Student: The target is the ribosomal processing cysteine protease Prp from a Clostridiales bacterium: MIRIVIWKDTKGNILGFSSEGHAGYEEEGKDIICASISTLFTTAVNALEEQLSWKDFYMVTGNESNFCEVWTPEGITDKERETANVILKTIIRGILDVEESVREEYGSDYLQVTTKTK

The starting binder is a nanobody, numbered sequentially: QVQLVESGGGLVQAGDSLRLSCAASGRTSSIYAMGWFRQALGKEREFVAVILGRLDKTYYTDSVKGRFTISRDNAKNTVYLQMNSLKPEDTAVYYCARVEGHRRNINFEPSSFDYWGQGTQVTVSS

Co-folded model of the target and the binder:
Amino acid sequence: MIRIVIWKDTKGNILGFSSEGHAGYEEEGKDIICASISTLFTTAVNALEEQLSWKDFYMVTGNESNFCEVWTPEGITDKERETANVILKTIIRGILDVEESVREEYGSDYLQVTTKTK
Amino acid sequence: QVQLVESGGGLVQAGDSLRLSCAASGRTSSIYAMGWFRQALGKEREFVAVILGRLDKTYYTDSVKGRFTISRDNAKNTVYLQMNSLKPEDTAVYYCARVEGHRRNINFEPSSFDYWGQGTQVTVSS
């Protein structure tokens, strides 16, 4: 099970997201799920870094839990927040589309996305 | 550019508790991994515990699970290792280690960490 949490504020800004777990790397056809989610996270990080020059805003483990987190920095401008929202909402659309496709093809045991408000 | 200072080591008897502290100073970020390694005489430095990220994710080596607890105080830029039920095999120099958030995967090997303290001796007698 891959569990993704999307964090929003009360105004609808995307504060960040986290991911943990495995979809079953050894099973035929399940490595596509991990690859899709990994590509979306990598794209989010790269886009944020290239567009906003942010540093030190994410962390990834290489252990069995496969934990990662991405957070918008403190003290960013309204313009930076707007740009981050566009990038992150685009990535979130992709994540939700993968979740729906996985649910249709394999059921609900492999990928789950939730949203929390801070 | 980040400096780490450990404190709290000492000589204790088996079954006792100790609390190690590691204060970070300098140019630090809010997204980091910070924790503890130890090196017993004649052995390689080994991972003990780490706390990382904004969600306080923690990981422990198996031999300390249930006995050691890592925690932090972000206002003081300090990480703590509470060591309970100490055993003679816990005897080692304990090193604080830190790495700032970045693209590189953290695999809890010494090479994953950029900043190190000087170490504090913990000795547990029978």
């Amino acid at each position: 099970m891959i569990r993704i949490v999307i964090w929003k504020d009360t105004k609808g800004n995307i504060l960040g997201f986290s991911s943990e777990g495995h979809a079953g790397y050894e099973e035929e056809g399940k490595d596509i799920i991990c690859a899709s989610i990994s590509t979306l996270f990598t794209t989010a990080v790269n886009a944020l870094e290239e567009q906003l020059s942010w540093k030190d805003f994410y962390m990834v483990t290489g252990n069995e839990s496969n934990f990662c987190e991405v957070w918008t920095p403190e003290g960013i401008t309204d313009k930076e927040r707007e740009t981050a929202n566009v990038i992150l909402k685009t990535i979130i659309r992709g994540i939700l589309d993968v979740e729906e496709s996985v649910r249709e093809e394999y059921g609900s045991d492999y990928l789950q996305v939730t949203t929390k408000t801070k | 550019q980040v400096q780490l200072v450990e404190s709290g080591g000492g000589l204790v008897q088996a079954g006792d508790s100790l609390r190690l502290s590691c204060a970070a100073s300098g140019r630090t970020s809010s997204i980091y991994a910070m924790g503890w390694f130890r090196q017993a005489l004649g052995k390689e430095r080994e991972f003990v515990a780490v706390i990382l990220g904004r969600l306080d994710k923690t990981y422990y080596t198996d031999s300390v699970k249930g006995r050691f607890t890592i925690s932090r105080d972000n206002a003081k830029n300090t990480v703590y290792l509470q060591m309970n039920s100490l055993k003679p095999e816990d005897t080692a120099v304990y090193y604080c280690a830190r790495v700032e958030g970045h693209r590189r995967n953290i695999n809890f090997e010494p090479s994953s960490f950029d900043y190190w303290g000087q170490g504090t001796q913990v000795t547990v007698s029978s």

Where do they meet?

Tutor: Mainly along the target's strands and loops from Asp56 to Trp71. The binder's CDR1 lies around target Phe57 and Met59, CDR2 covers Trp7, Phe67 and Trp71, and CDR3 pairs with the backbone of Val60 and Gly62. All structures and outcomes here are computed, so real binding may differ.

Student: What happens with threonine in place of the binder's Ile31, glutamine in place of Arg54 and asparagine in place of Gly101?

Tutor: Predicted binding is weaker. In CDR1, Ile31 packs against target Phe57, Tyr58, Met59 and Trp71; smaller, polar threonine loses them all, a plausible cost. Gln54 preserves arginine's contacts, while Asn101 finds no steady partner.

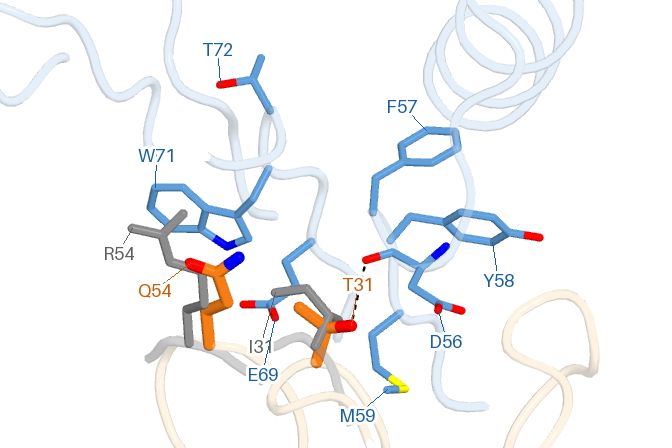
Gln54 and Thr31 near target Phe57, Met59 and Trp71, with old side chains gray, new ones orange and target residues blue. In every panel, a dashed line is a polar contact in that particular model; the description keeps to bonds found in a majority of the models.

Student: And proline in place of Gly101 with glutamine in place of Asn107, both in CDR3?

Tutor: Predicted affinity increases, making this the parent sequence. Glycine only grazes the target, whereas proline rests against its Asp56 and Met59 and may stiffen the loop. Gln107 newly reaches target Gly62, so either change could contribute.

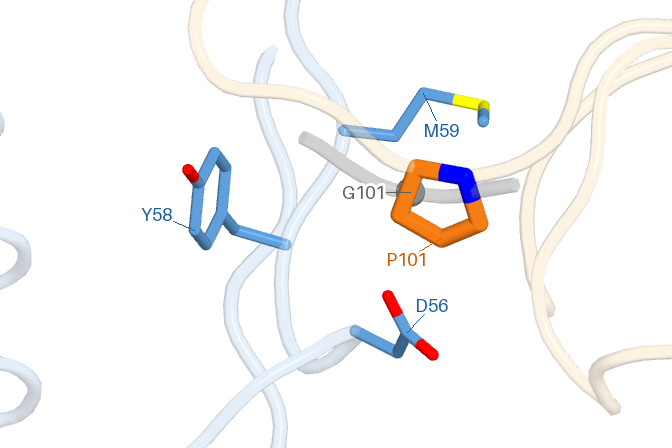
Proline in place of Gly101, with target Asp56, Tyr58 and Met59.

Student: Asparagine in place of Arg54, methionine in place of Glu100 and phenylalanine in place of Arg103?

Tutor: This mutant is predicted to bind far worse, with no reliable placement. In the parent sequence, CDR3's Arg103 forms a salt bridge with target Glu49, which phenylalanine cannot do; that may be one cause.

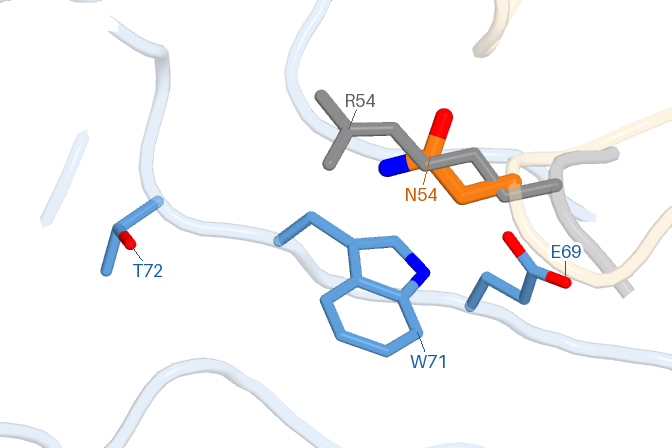
Asparagine in place of Arg54, with target Glu69 and Trp71.

Student: Tryptophan in place of Ile31, isoleucine in place of Leu52 and lysine in place of Arg103?

Tutor: Predicted affinity decreases. Trp31 gains target Tyr58 and Glu69 but leaves Met59, and Ile52 in CDR2 loses target Thr61. Lysine, though positive, misses arginine's bonds to target Glu49 and Asn46, suggesting charge alone is insufficient.

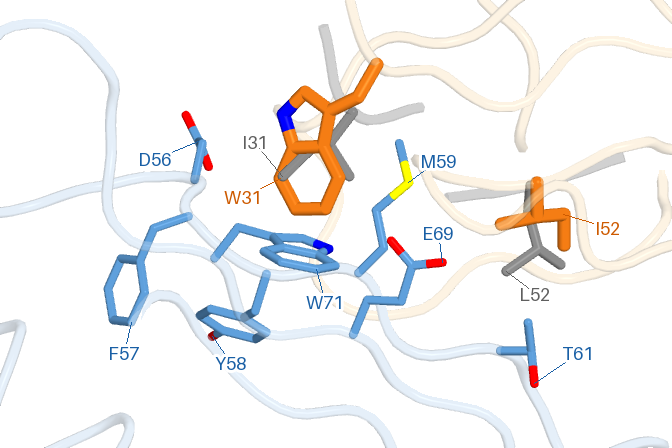
Trp31 and Ile52, with target Met59, Thr61 and Trp71.

Student: Tryptophan in place of Leu52, isoleucine in place of Arg54 and leucine in place of His102?

Tutor: The combination is predicted to be strongly deleterious. Trp52 adds target Val60, and the other two contact much as before. However, binder Ile31 loses target Phe57 and Trp71, perhaps displaced by the bulky ring.

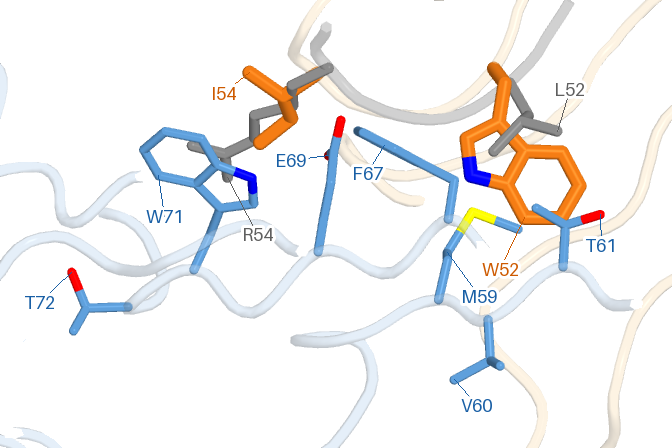
Trp52 and Ile54, with target Met59, Phe67 and Trp71.

Student: Isoleucine in place of Ser29, tyrosine in place of Arg54 and methionine in place of Leu55?

Tutor: Predicted binding is much weaker. Ile29 finds no partner, and Tyr54 retains arginine's contacts. In CDR2, Met55 trades target Phe67 and Trp71 for Lys118, while binder Ile31 and Pro101 both lose target Met59.

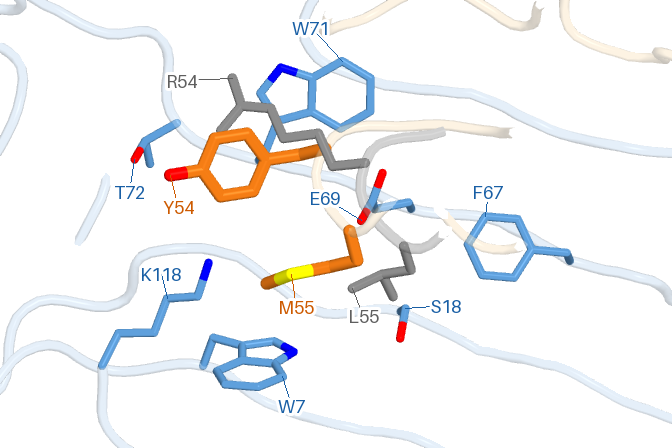
Met55 and Tyr54, with target Trp7, Trp71 and Lys118.

Student: Lysine in place of Gly53 and leucine in place of Pro101?

Tutor: By the model, this is far less likely to bind, and its position is uncertain. Leucine gives up the rigid ring lying against target Asp56 and Met59, and lysine adds bulk and charge to CDR2. Either could be responsible.

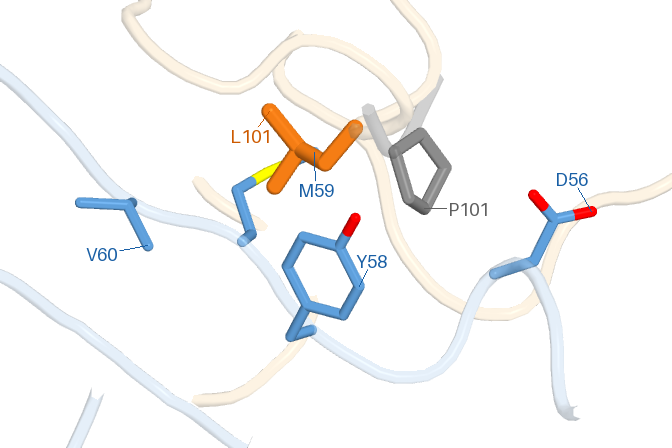
Leucine in place of Pro101, overlaid on the parent sequence's pose near target Asp56 and Met59.

Student: Glycine in place of Ser30 and alanine in place of Leu55?

Tutor: Predicted affinity decreases sharply. Alanine loses leucine's packing against target Trp7, Phe67 and Trp71, making just a backbone hydrogen bond to Glu69. Glycine may loosen CDR1, and Pro101 loses target Met59, so the cause is unresolved.

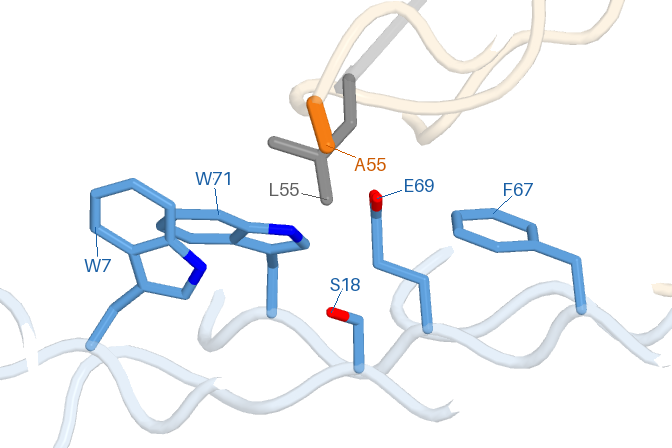
Alanine in place of Leu55, with target Trp7, Phe67 and Trp71.

Student: Phenylalanine in place of Tyr32 and tryptophan in place of Ile106?

Tutor: The mutant is predicted to bind worse. Position 32 still only brushes target Met59. Trp106 keeps hydrogen bonds to target Val60 and Gly62 and reaches Thr61, which binder Leu52 loses, possibly through crowding.

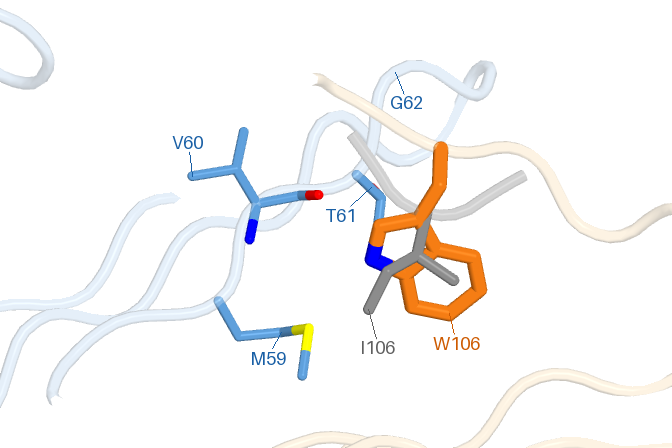
Tryptophan in place of Ile106, with target Val60, Thr61 and Gly62.

Student: Phenylalanine in place of Leu55, histidine in place of Tyr59 and threonine in place of Glu100?

Tutor: Predicted binding is far weaker, with no dependable arrangement to explain why. In the parent sequence, Leu55 sits among target aromatic rings, Tyr59 touches target Ser65, and Glu100 hardly participates.

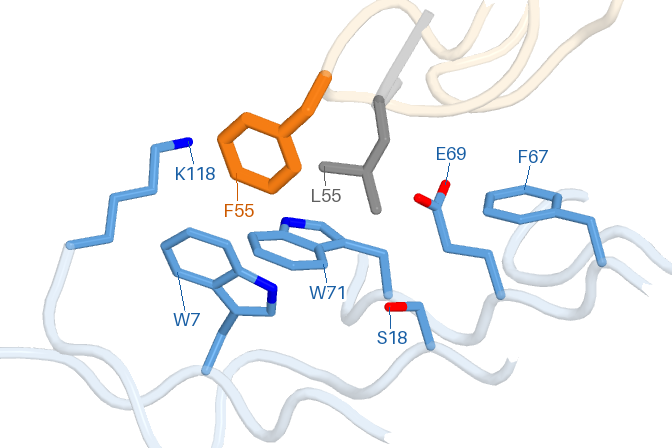
Phenylalanine in place of Leu55, with target Trp7, Phe67 and Trp71.

Student: Valine in place of Leu55 and leucine in place of Glu100?

Tutor: The pair is predicted to be deleterious. Shorter valine holds target Trp7 and Phe67 but not Trp71. Leu100 makes no steady contact, and neighboring Pro101 slips off target Met59, hinting at a disturbed CDR3.

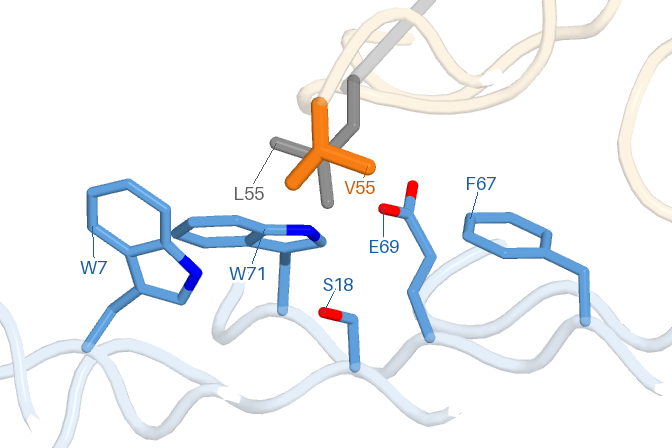
Valine in place of Leu55, with target Trp7, Phe67 and Trp71.

Student: Tryptophan in place of Tyr32, serine in place of Ala33 and glutamine in place of Leu55?

Tutor: A large decrease in affinity is predicted. Polar Gln55 exchanges target Trp7 and Phe67 for a hydrogen bond to Ser18. Trp32 has no partner, and binder positions 31, 33 and 101 stop packing against target Met59, probably exposing that hydrophobic side chain.

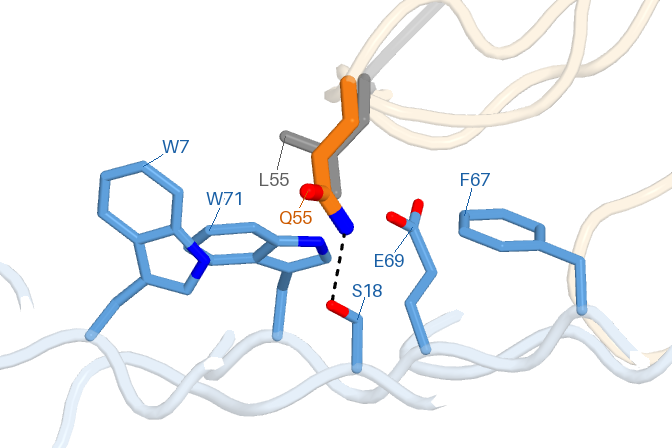
Glutamine in place of Leu55, with target Trp7, Ser18 and Trp71.

Student: Leucine in place of Ile31, glutamate in place of Gly53 and methionine in place of Tyr59?

Tutor: Predicted binding is stronger, and this becomes the parent sequence. Leu31 keeps target Phe57, Met59 and Trp71 and adds Tyr58, perhaps fitting that hydrophobic patch better. The binder's Glu53 and Met59 contact little, though Gln107 gains a hydrogen bond to target Gly62. No single change can be credited.

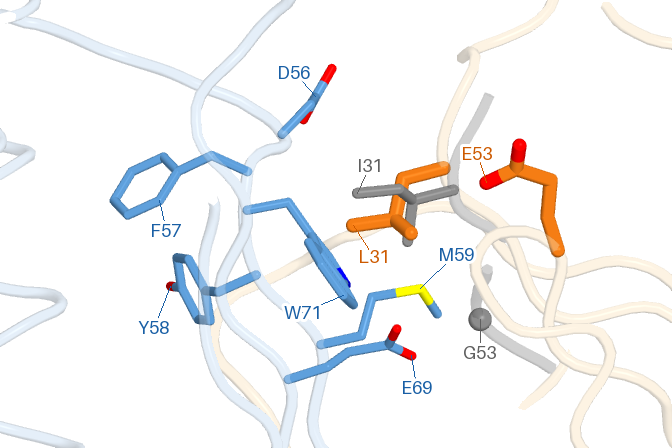
Leu31 and Glu53, with target Phe57, Tyr58, Met59 and Trp71.

Student: Phenylalanine in place of both Tyr32 and Leu55?

Tutor: It is predicted to bind much worse. Phe32 engages target Met59 and Trp71, and Phe55 spreads toward Leu15 and Lys118. But the binder shifts, taking Leu31 off target Phe57, Tyr58 and Met59; the new contacts apparently cannot compensate.

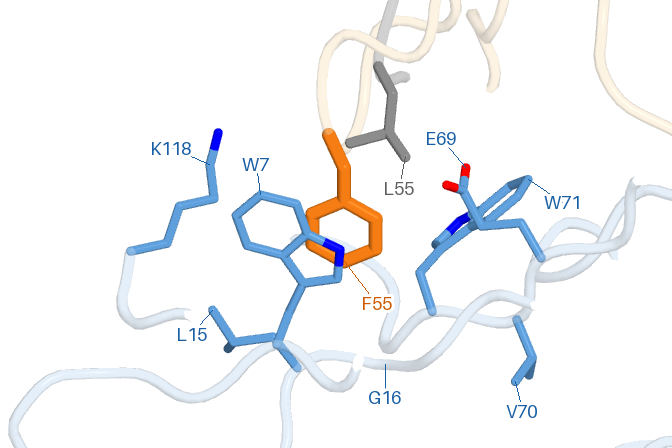
Phenylalanine in place of Leu55, with target Trp7, Leu15 and Lys118.

Student: Valine in place of Ile106 and serine in place of Gln107?

Tutor: Predicted affinity decreases greatly. Valine preserves the backbone pairing but trades target Thr61 for Met59. Shorter serine loses the bond to target Gly62, and binder Phe108 releases Gly62 and Asn63, suggesting backbone pairing needs side-chain support.

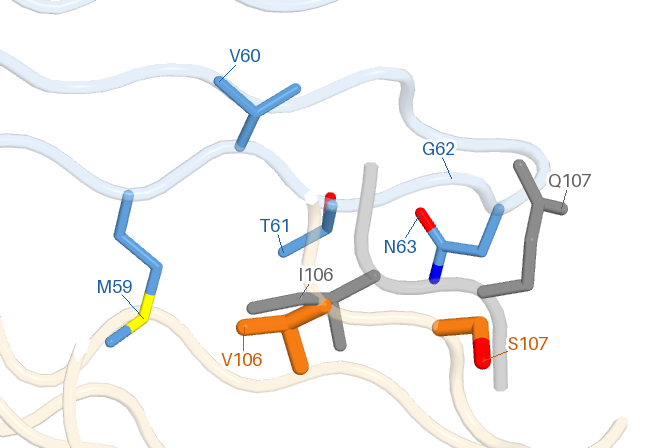
Val106 and Ser107, with target Val60, Thr61 and Gly62.

Student: Methionine in place of Arg54 and leucine in place of Ile106?

Tutor: Binding is far less likely, by the model, and no trustworthy complex emerges. Methionine removes a positive charge beside target Trp71. Leucine lacks isoleucine's branching near the backbone, which may favor pairing with target Val60 and Gly62.

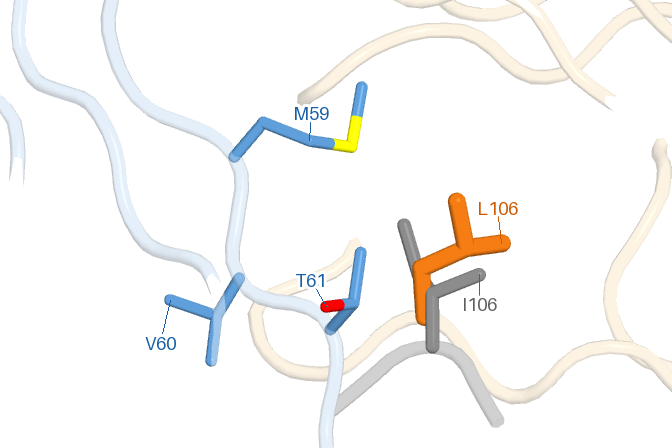
Leucine in place of Ile106, with target Met59, Val60 and Thr61.

Student: Alanine in place of Leu55 and tryptophan in place of Asn105?

Tutor: This is predicted to be beneficial and is carried forward. Asn105 touches only target Val60; tryptophan's broad ring also covers Thr61, Gly62 and Asn66, hydrogen-bonding to the last two. Ala55 exchanges target Trp7 and Trp71 for Phe67. Since alanine also appears in a weaker mutant, tryptophan is the likelier contributor.

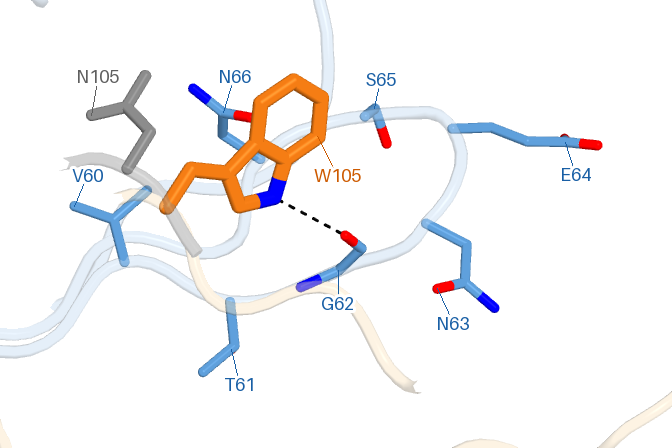
Tryptophan in place of Asn105, with target Val60, Gly62 and Asn66.

Student: Which design is best overall?

Tutor: That one, predicted to bind far better than the start, with a confidently modelled interface: QVQLVESGGGLVQAGDSLRLSCAASGRTSSLYAMGWFRQALGKEREFVAVILERADKTMYTDSVKGRFTISRDNAKNTVYLQMNSLKPEDTAVYYCARVEPHRRWIQFEPSSFDYWGQGTQVTVSS

It carries Leu31, Glu53, Ala55, Met59, Pro101, Trp105 and Gln107.

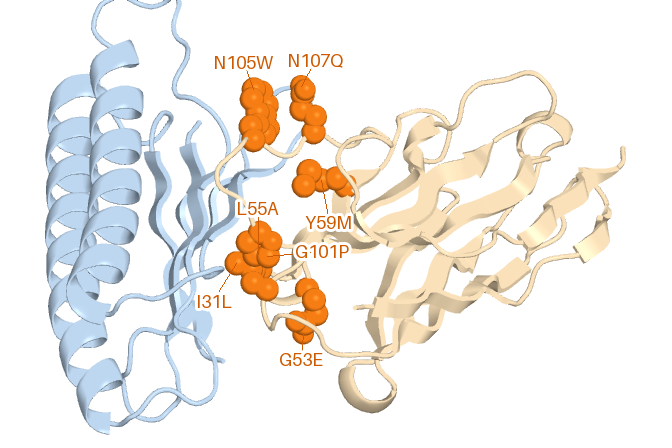
The final complex, target pale blue and binder pale orange, with changed side chains as orange spheres.

Student: What does this target want from a binder?

Tutor: The predictions favor hydrophobic cover around target Met59, from leucine at 31 and proline at 101. Along target Val60 to Asn66, they favor tryptophan at 105, isoleucine at 106 for backbone pairing, and the retained Phe108. Binder Leu52 and Lys57 pack against target Phe67, Arg54 lies on Trp71, and Lys57 and Arg103 form salt bridges with Glu20 and Glu49.

They argue against replacing Arg54, Arg103 or Ile106, adding aromatic bulk at 52 or 55, and uncovering target Met59, although position 55 can be small. Every mutant combines changes, so these preferences remain inferences.